How does a small helical protein grip a surface made mostly of loops, where oily and aromatic side chains lie among charged ones? It must cover the nonpolar groups without stranding polar ones away from water. This is the problem posed by a site on an archaeal peptidase M23 domain-containing protein.

Target sequence: MRIWPLNIKVQENTTPEKVDIDNASLKKTQVPQKGEAGSFWENRGDRYHCGVDLYAPENTEVVSVERGIVAETGLMTSPEILPYWNPTYYVIIEQSRGLFCKYGELAGFTVKKGDEIEPGDLIGRVGMVLNSKKIDGFCPLYIQKLKNKNPSMLHFEVWENEPVVTHRNYLGGNWFAEEIPENLIDPTGYLERLDPYKSIVP

Starting binder: MDLIEEIVEYLYENPDDPDGYFKVIAKILKKHGYDDSSFKGGSAGSLIERFLLQHDLYSDDLDDDELIEEFKSVFDKFKKK

Predicted complex (target, then binder):
């Protein structure tokens, strides 16, 4: 079972059955296509996007798409690295068929390396990467264009075999060279085929 | 002082002041004749971010001369012809 990783709240007067249908429709419209903001390998002028951005309000629950084992957790962005960053985190889950999914730009995480994960298990919440108060005319042009837009999203990457965490061309989910890494997988089709969100609350 | 040497010296002397990094480095670039239009992508900020990444990854492992060579390599890749 592979489920949509975001708990997108529906208005309280909506029935559970209607919510499921609405969430499936919302999920399909949230996966950015080639050329759209947050799409895989989006050209951002000076960098390329390593994953897909699934836009959602800050603090939206993030759950595991698929069964796996937590391979790594860590700090993804920090104001000590770039002044216009807030602290955000990542969780990497090793799945079947040699795939690794990185759930990035999280406000925090609720799992640790070695944890066995079921689809729908809570792993973290949507964070906020950019501190607009620190964005000015000296920042990269791409970052300047985002000032006061306050985008929040789940940043989702798929890697085969060895997910990148630290690399001279990798920073904050972006790649600073034209040649795509050999083991980086386009998540778009994988995300489009997921089942609707289903919370597994004990 | 050479442009790259001045930038590396600034970062070494100011390890705990990231709020100033983009502005101060942009001023050093301007002092040496470089602005946004000097660089691919139309932004000195992109080059500065790459300097900060290289410093973060390598400053504990490289001496000053080696780090200066890494910065020169990045600079040459970002500068327009």
């Amino acid at each position: 079972m592979r489920i949509w990783p975001l708990n997108i709240k529906v208005q309280e007067n909506t029935t559970p059955e209607k919510v499921d249908i609405d969430n499936a429709s919302l999920k399909k419209t949230q996966v950015p296509q080639k050329g759209e903001a947050g799409s895989f390998w989006e050209n951002r002028g000076d960098r390329y996007h390593c994953g897909v951005d699934l836009y959602a309000p800050e603090n939206t629950e993030v759950v595991s798409v698929e069964r796996g084992i937590v391979a790594e957790t860590g700090l993804m962005t920090s104001p000590e690295i770039l002044p216009y960053w807030n602290p955000t985190y990542y969780v990497i889950i090793e799945q079947s068929r040699g795939l690794f999914c990185k759930y990035g730009e999280l406000a925090g995480f609720t799992v640790k390396k070695g944890d066995e994960i079921e689809p729908g298990d809570l792993i973290g919440r949507v964070g906020m990467v950019l501190n607009s108060k620190k964005i000015d005319g000296f920042c990269p042009l791409y970052i300047q264009k985002l000032k006061n837009k306050n985008p929040s999203m789940l940043h989702f990457e798929v890697w085969e075999n060895e997910p990148v965490v630290t690399h001279r061309n990798y920073l904050g989910g972006n790649w600073f060279a034209e040649e795509i890494p050999e083991n980086l997988i386009d998540p778009t089709g994988y995300l489009e085929r997921l089942d609707p969100y289903k919370s597994i609350v004990p | 002082m050479d442009l790259i040497e001045e930038i590396v010296e600034y970062l070494y002397e100011n390890p705990d002041d990231p709020d100033g990094y983009f502005k101060v480095i942009a001023k050093i670039l301007k002092k040496h004749g470089y602005d946004d239009s000097s660089f691919k992508g139309g932004s000195a900020g992109s080059l500065i971010e790459r300097f900060l990444l290289q410093h973060d990854l390598y400053s504990d492992d490289l001496d000053d001369d080696e780090l200066i060579e890494e910065f020169k390599s990045v600079f040459d890749k970002f500068k327009k012809k």

All structures and binding effects here are computer predictions, not measurements. Each variant is made from the best binder so far, called the parent.

## Variant 1

What do P18E, Q54R and E70R, on three different helices, do together? The variant ranks far lower. Binder P18 only brushes target P79, E80 and P83, while the other two graze target R168. The new arginines might repel R168, but no reliable pose emerges to confirm this.

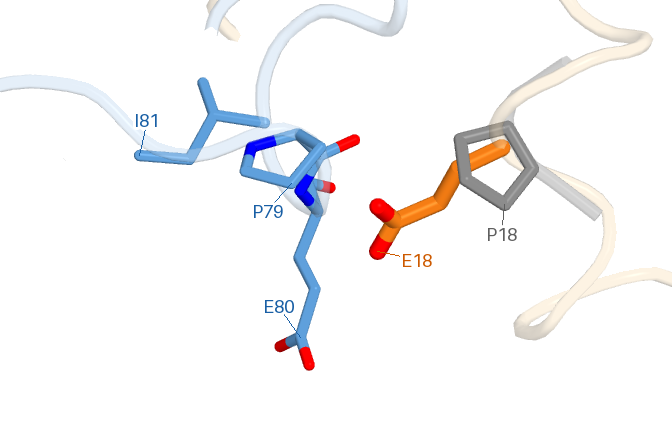
P18E overlaid on the parent's pose, with the old side chain gray, the new one orange and target P79, E80 and I81 blue. Each close-up shows one of several predicted models, with close polar atoms joined by dashes; the text counts only contacts that most of the models share.

## Variant 2

How does P18T fare alongside G45D in helix 3? Predicted affinity decreases sharply. Binder G45 lies just against target F138, C139 and P140, where an aspartate may lack room. Losing the proline could also matter, and the binder's placement is uncertain.

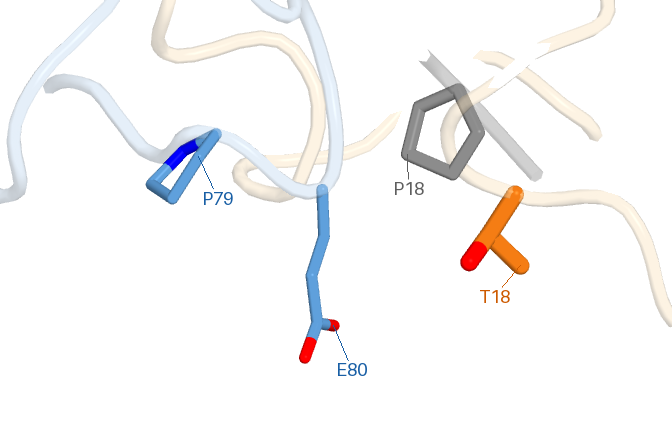
P18T overlaid on the parent's pose, near target P79 and E80.

## Variant 3

What if D19N and R50N neutralize two charges? The calculation strongly disfavors the pair. In helix 2, binder D19 loses its salt bridge to target K134, which a neutral amide cannot replace. Position 50 still rests on target F176, but binder F22 loses target C139 and P140, and contacts gained elsewhere apparently fail to compensate.

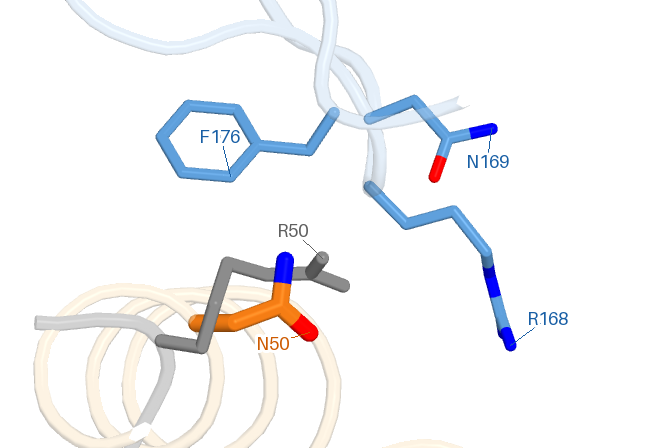
R50N with target R168, N169 and F176.

## Variant 4

What comes of adding rings through D19Y and Q54H? This variant ranks much lower. The tyrosine lies against target K134 without pairing with its charge, while the histidine, like the glutamine before it, hardly reaches target R168. The missing salt bridge is a plausible cause, though it is not isolated.

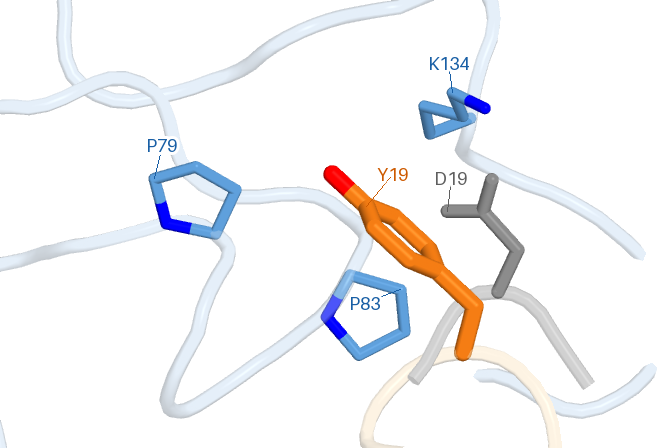
D19Y with target P79, P83 and K134.

## Variant 5

How much do the conservative mutations F22W and E49D matter? Predicted affinity decreases steeply, and no dependable pose remains. Binder F22 nestles among target L82, P83, Y84, F138, C139 and P140. Binder E49 forms a salt bridge with target R47 and a hydrogen bond with Y84. Tryptophan may be too bulky, aspartate too short, or both.

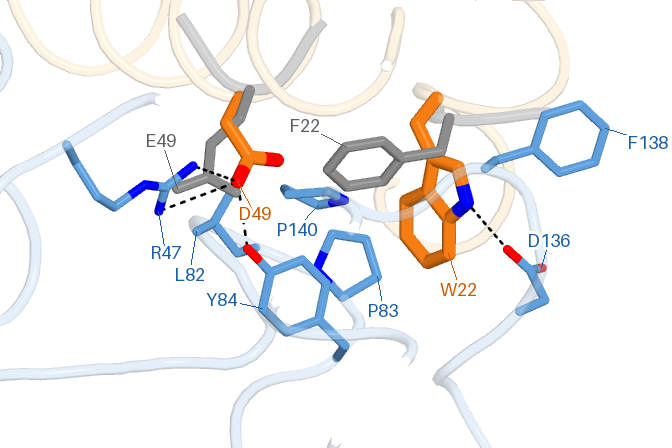
F22W and E49D amid target residues including R47, L82, Y84 and F138.

## Variant 6

What happens with G41L, G45F and Q54E? The combination is heavily disfavored by the calculation. The parent's loop residue G41 skims target L141, and its G45 skims target F138 to P140. Large side chains could obstruct this approach, but without a trustworthy pose, their roles and that of Q54E remain unclear.

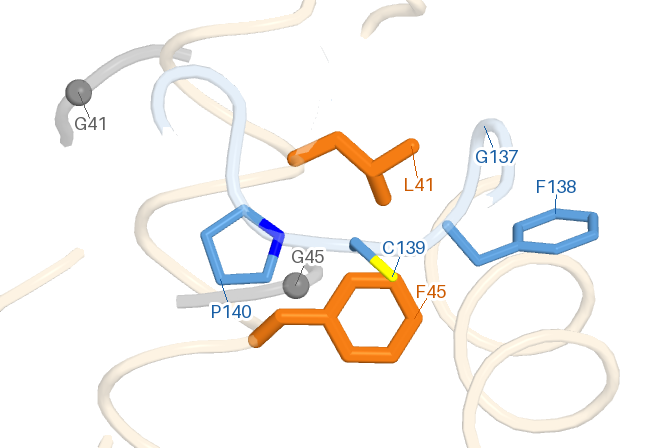
G45F and G41L with target G137, F138, C139 and P140.

## Variant 7

Where do S43D in a loop and D61E in helix 3 leave the design? It ranks higher and becomes the parent. Binder S43 simply rests on target L141, whereas D43 also meets P140 and hydrogen-bonds to the L141 backbone. A carboxylate suits a backbone NH, which may explain the gain, although D61E, with no lasting contact, is not tested separately.

Elsewhere, binder E49 gains a hydrogen bond to target Y142, and target D46 trades binder S46 for a salt bridge with binder R50.

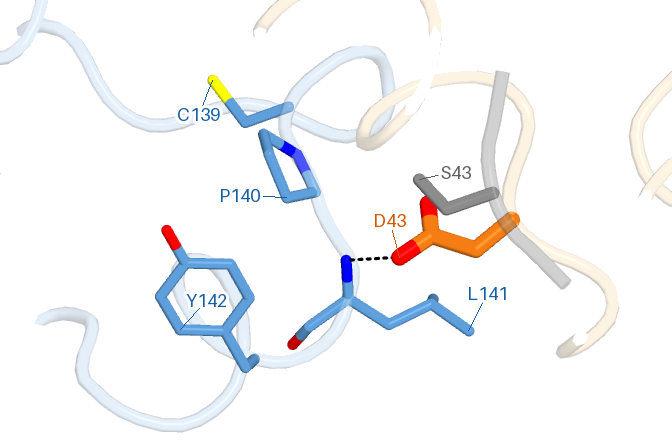
S43D with target C139, P140, L141 and Y142.

## Variant 8

How does this parent respond to P18I, D43Q and E49W? Predicted affinity decreases greatly, and the binder cannot be placed reliably. Beyond changing the lightly engaged proline, the variant removes carboxylates that serve target L141, R47, Y84 and Y142. Tryptophan probably cannot stand in for glutamate in that polar network.

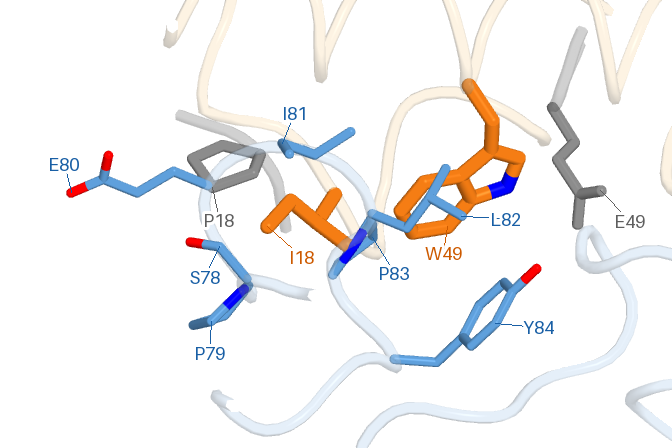
E49W and P18I overlaid on the parent's pose, along target S78 to Y84.

## Variant 9

What about the neighboring mutations E49D and R50E? They rank far below the parent, with no convincing pose. Shortening binder E49 may pull its charge away from target R47, while reversing binder R50 would turn attraction to target D46 into repulsion.

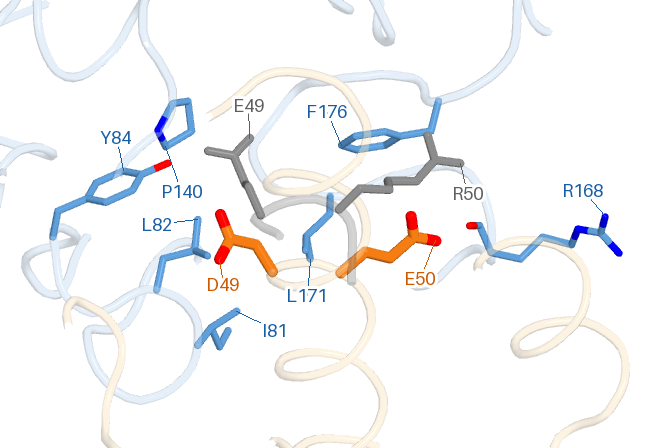
E49D and R50E overlaid on the parent's pose, with target residues including Y84, P140 and F176.

## Variant 10

What follows from Y58K in helix 3 and F78Y in helix 4? The calculation strongly disfavors them. Binder Y58 lies against target R168 and hydrogen-bonds to its backbone, and binder F78 touches target D46. The variant's pose is unresolved, so the contacts cannot tell us which change is costly.

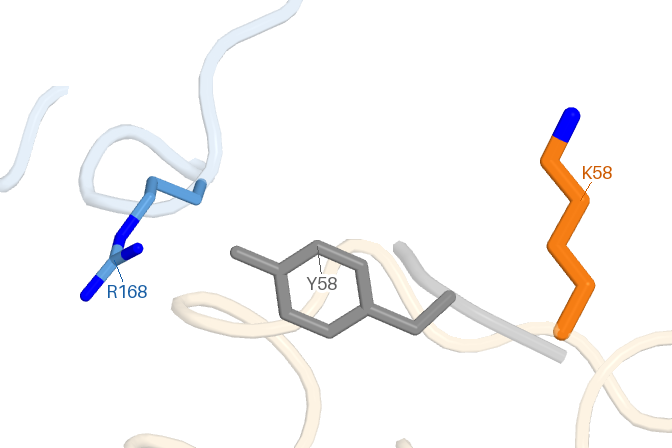
Y58K overlaid on the parent's pose, beside target R168.

## Variant 11

How do K23M and L53G compare with the parent? They rank much lower, leaving the binding geometry uncertain. Binder K23 leans on target F138, and binder L53 fits among target L82, W85 and L171. Glycine would leave that nonpolar patch uncovered and may loosen helix 3, though K23M could contribute too.

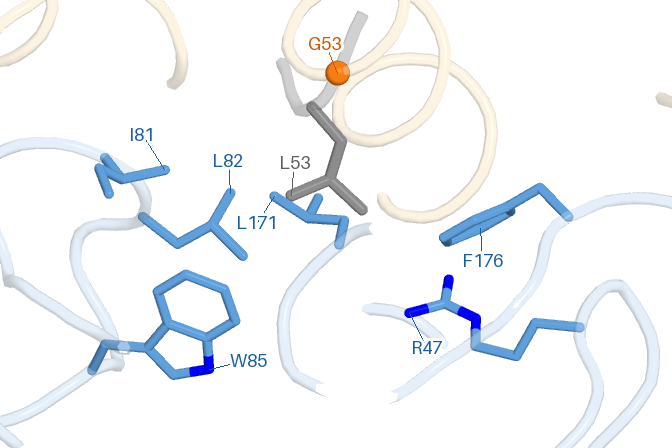
L53G with target residues including L82, W85 and L171.

## Variant 12

What is the effect of E49I with F78M? Predicted affinity decreases markedly. Isoleucine touches target P140 and F176 but loses the polar bonds to R47, Y84 and Y142, while methionine lets go of target D46. The binder shifts, and its R50 salt bridge breaks. Nonpolar contact seems a poor substitute for these polar links.

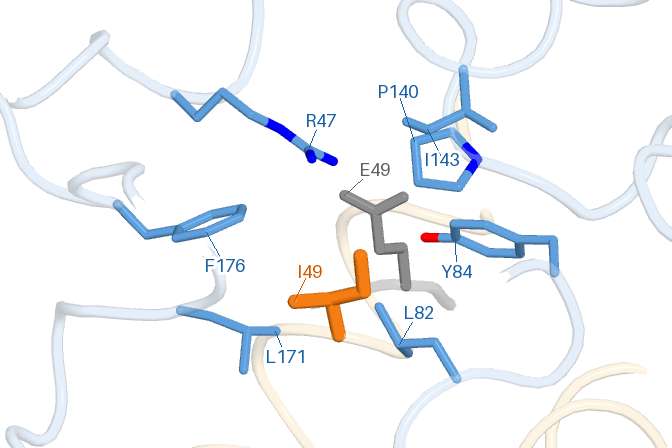
E49I with target residues including R47, Y84, P140 and F176.

## Variant 13

What if D43S restores the serine while E49N introduces an amide? The variant is strongly disfavored by the calculation and finds no settled pose. Serine probably forfeits the backbone bond to target L141, and the short, neutral asparagine cannot form a salt bridge with target R47.

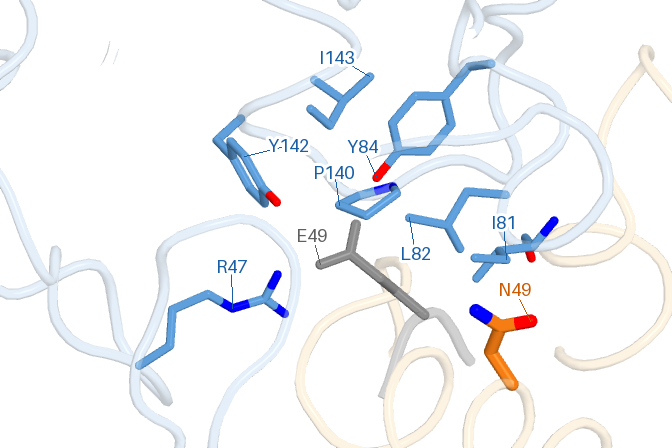
E49N overlaid on the parent's pose, with target residues including R47, Y84 and Y142.

## Variant 14

How do A26N, Q54L and Y58K fare together? Predicted affinity increases, and all three are carried forward. Binder position 26 keeps touching target F138, L54 has no stable partner, and K58 puts a like charge near target R168, none of which explains the gain.

The benefit may be indirect: binder E49, R50 and L57 gain packing against target Y142, D46 and F176, respectively, although other contacts lapse. Y58K also appears in variant 10, so a group's outcome is no verdict on each member.

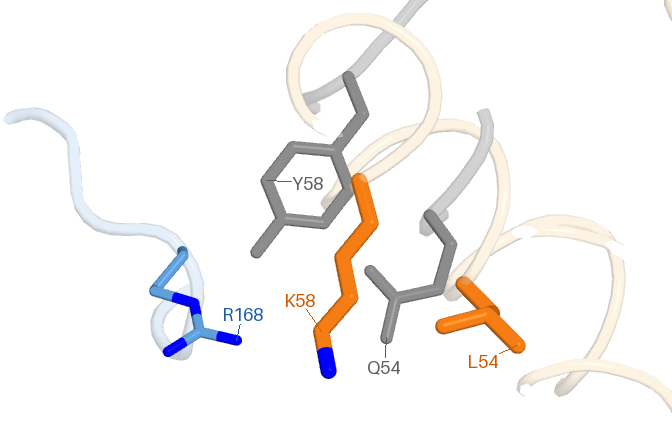
Y58K and Q54L beside target R168.

## Variant 15

What do D19H and N26Q do in helix 2? The pair ranks far lower. Histidine meets target F138 instead of pairing with K134, and glutamine loses hold of F138. The pose moves, separating binder F22 from target Y84, C139 and P140. Again, the binder's D19 may be helping to position this helix.

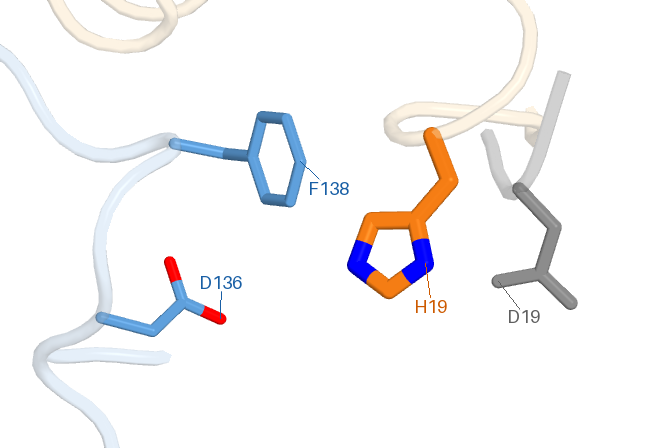
D19H near target D136 and F138, with the parent overlaid on the new pose.

## Variant 16

What results from D56A and L57M in helix 3? The variant is favored by the calculation and becomes the parent. Alanine keeps the contact with target I81 without setting a charge beside it. Methionine retains target L171 and F176 and also reaches R168, N169 and Y170, plausibly through its longer, flexible chain. Either mutation could supply the gain.

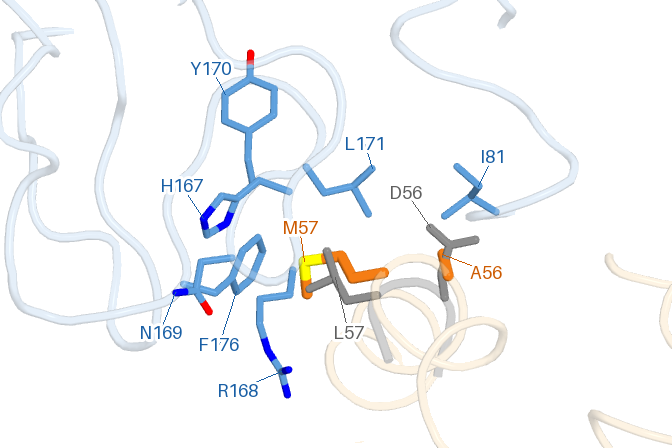
L57M and D56A with target I81, H167 to L171, and F176.

## What this target wants

The best design is variant 16, which ranks far higher than the start and carries A26N, S43D, Q54L, D56A, L57M, Y58K and D61E.

Final binder: MDLIEEIVEYLYENPDDPDGYFKVINKILKKHGYDDSSFKGGDAGSLIERFLLLHAMKSDELDDDELIEEFKSVFDKFKKK

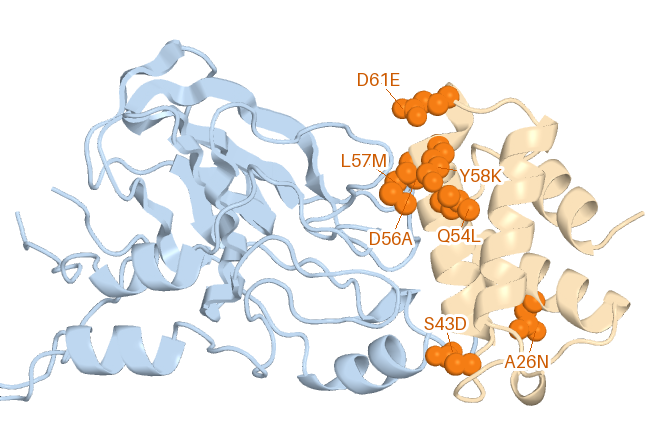
The final complex, with the target pale blue, the binder pale orange and side chains that differ from the start as orange spheres.

The predictions favor nonpolar packing held in place by well-positioned charges. On the binder, phenylalanine at 22 fits between the target loops bearing L82 and F138. Leucines at 52 and 53, alanine at 56 and methionine at 57 together cover target I81, L82, L171 and F176.

The favored charges on the binder are aspartate at 19 for target K134, aspartate at 43 for the backbone of target L141, glutamate at 49 for target R47, Y84 and Y142, and arginine at 50 for target D46.

Because every variant combines mutations, these preferences are inferences. With that limit, the predictions argue against shortening or neutralizing binder E49, removing the other paired charges, enlarging F22, stripping away the L53 side chain, or adding bulk at G45.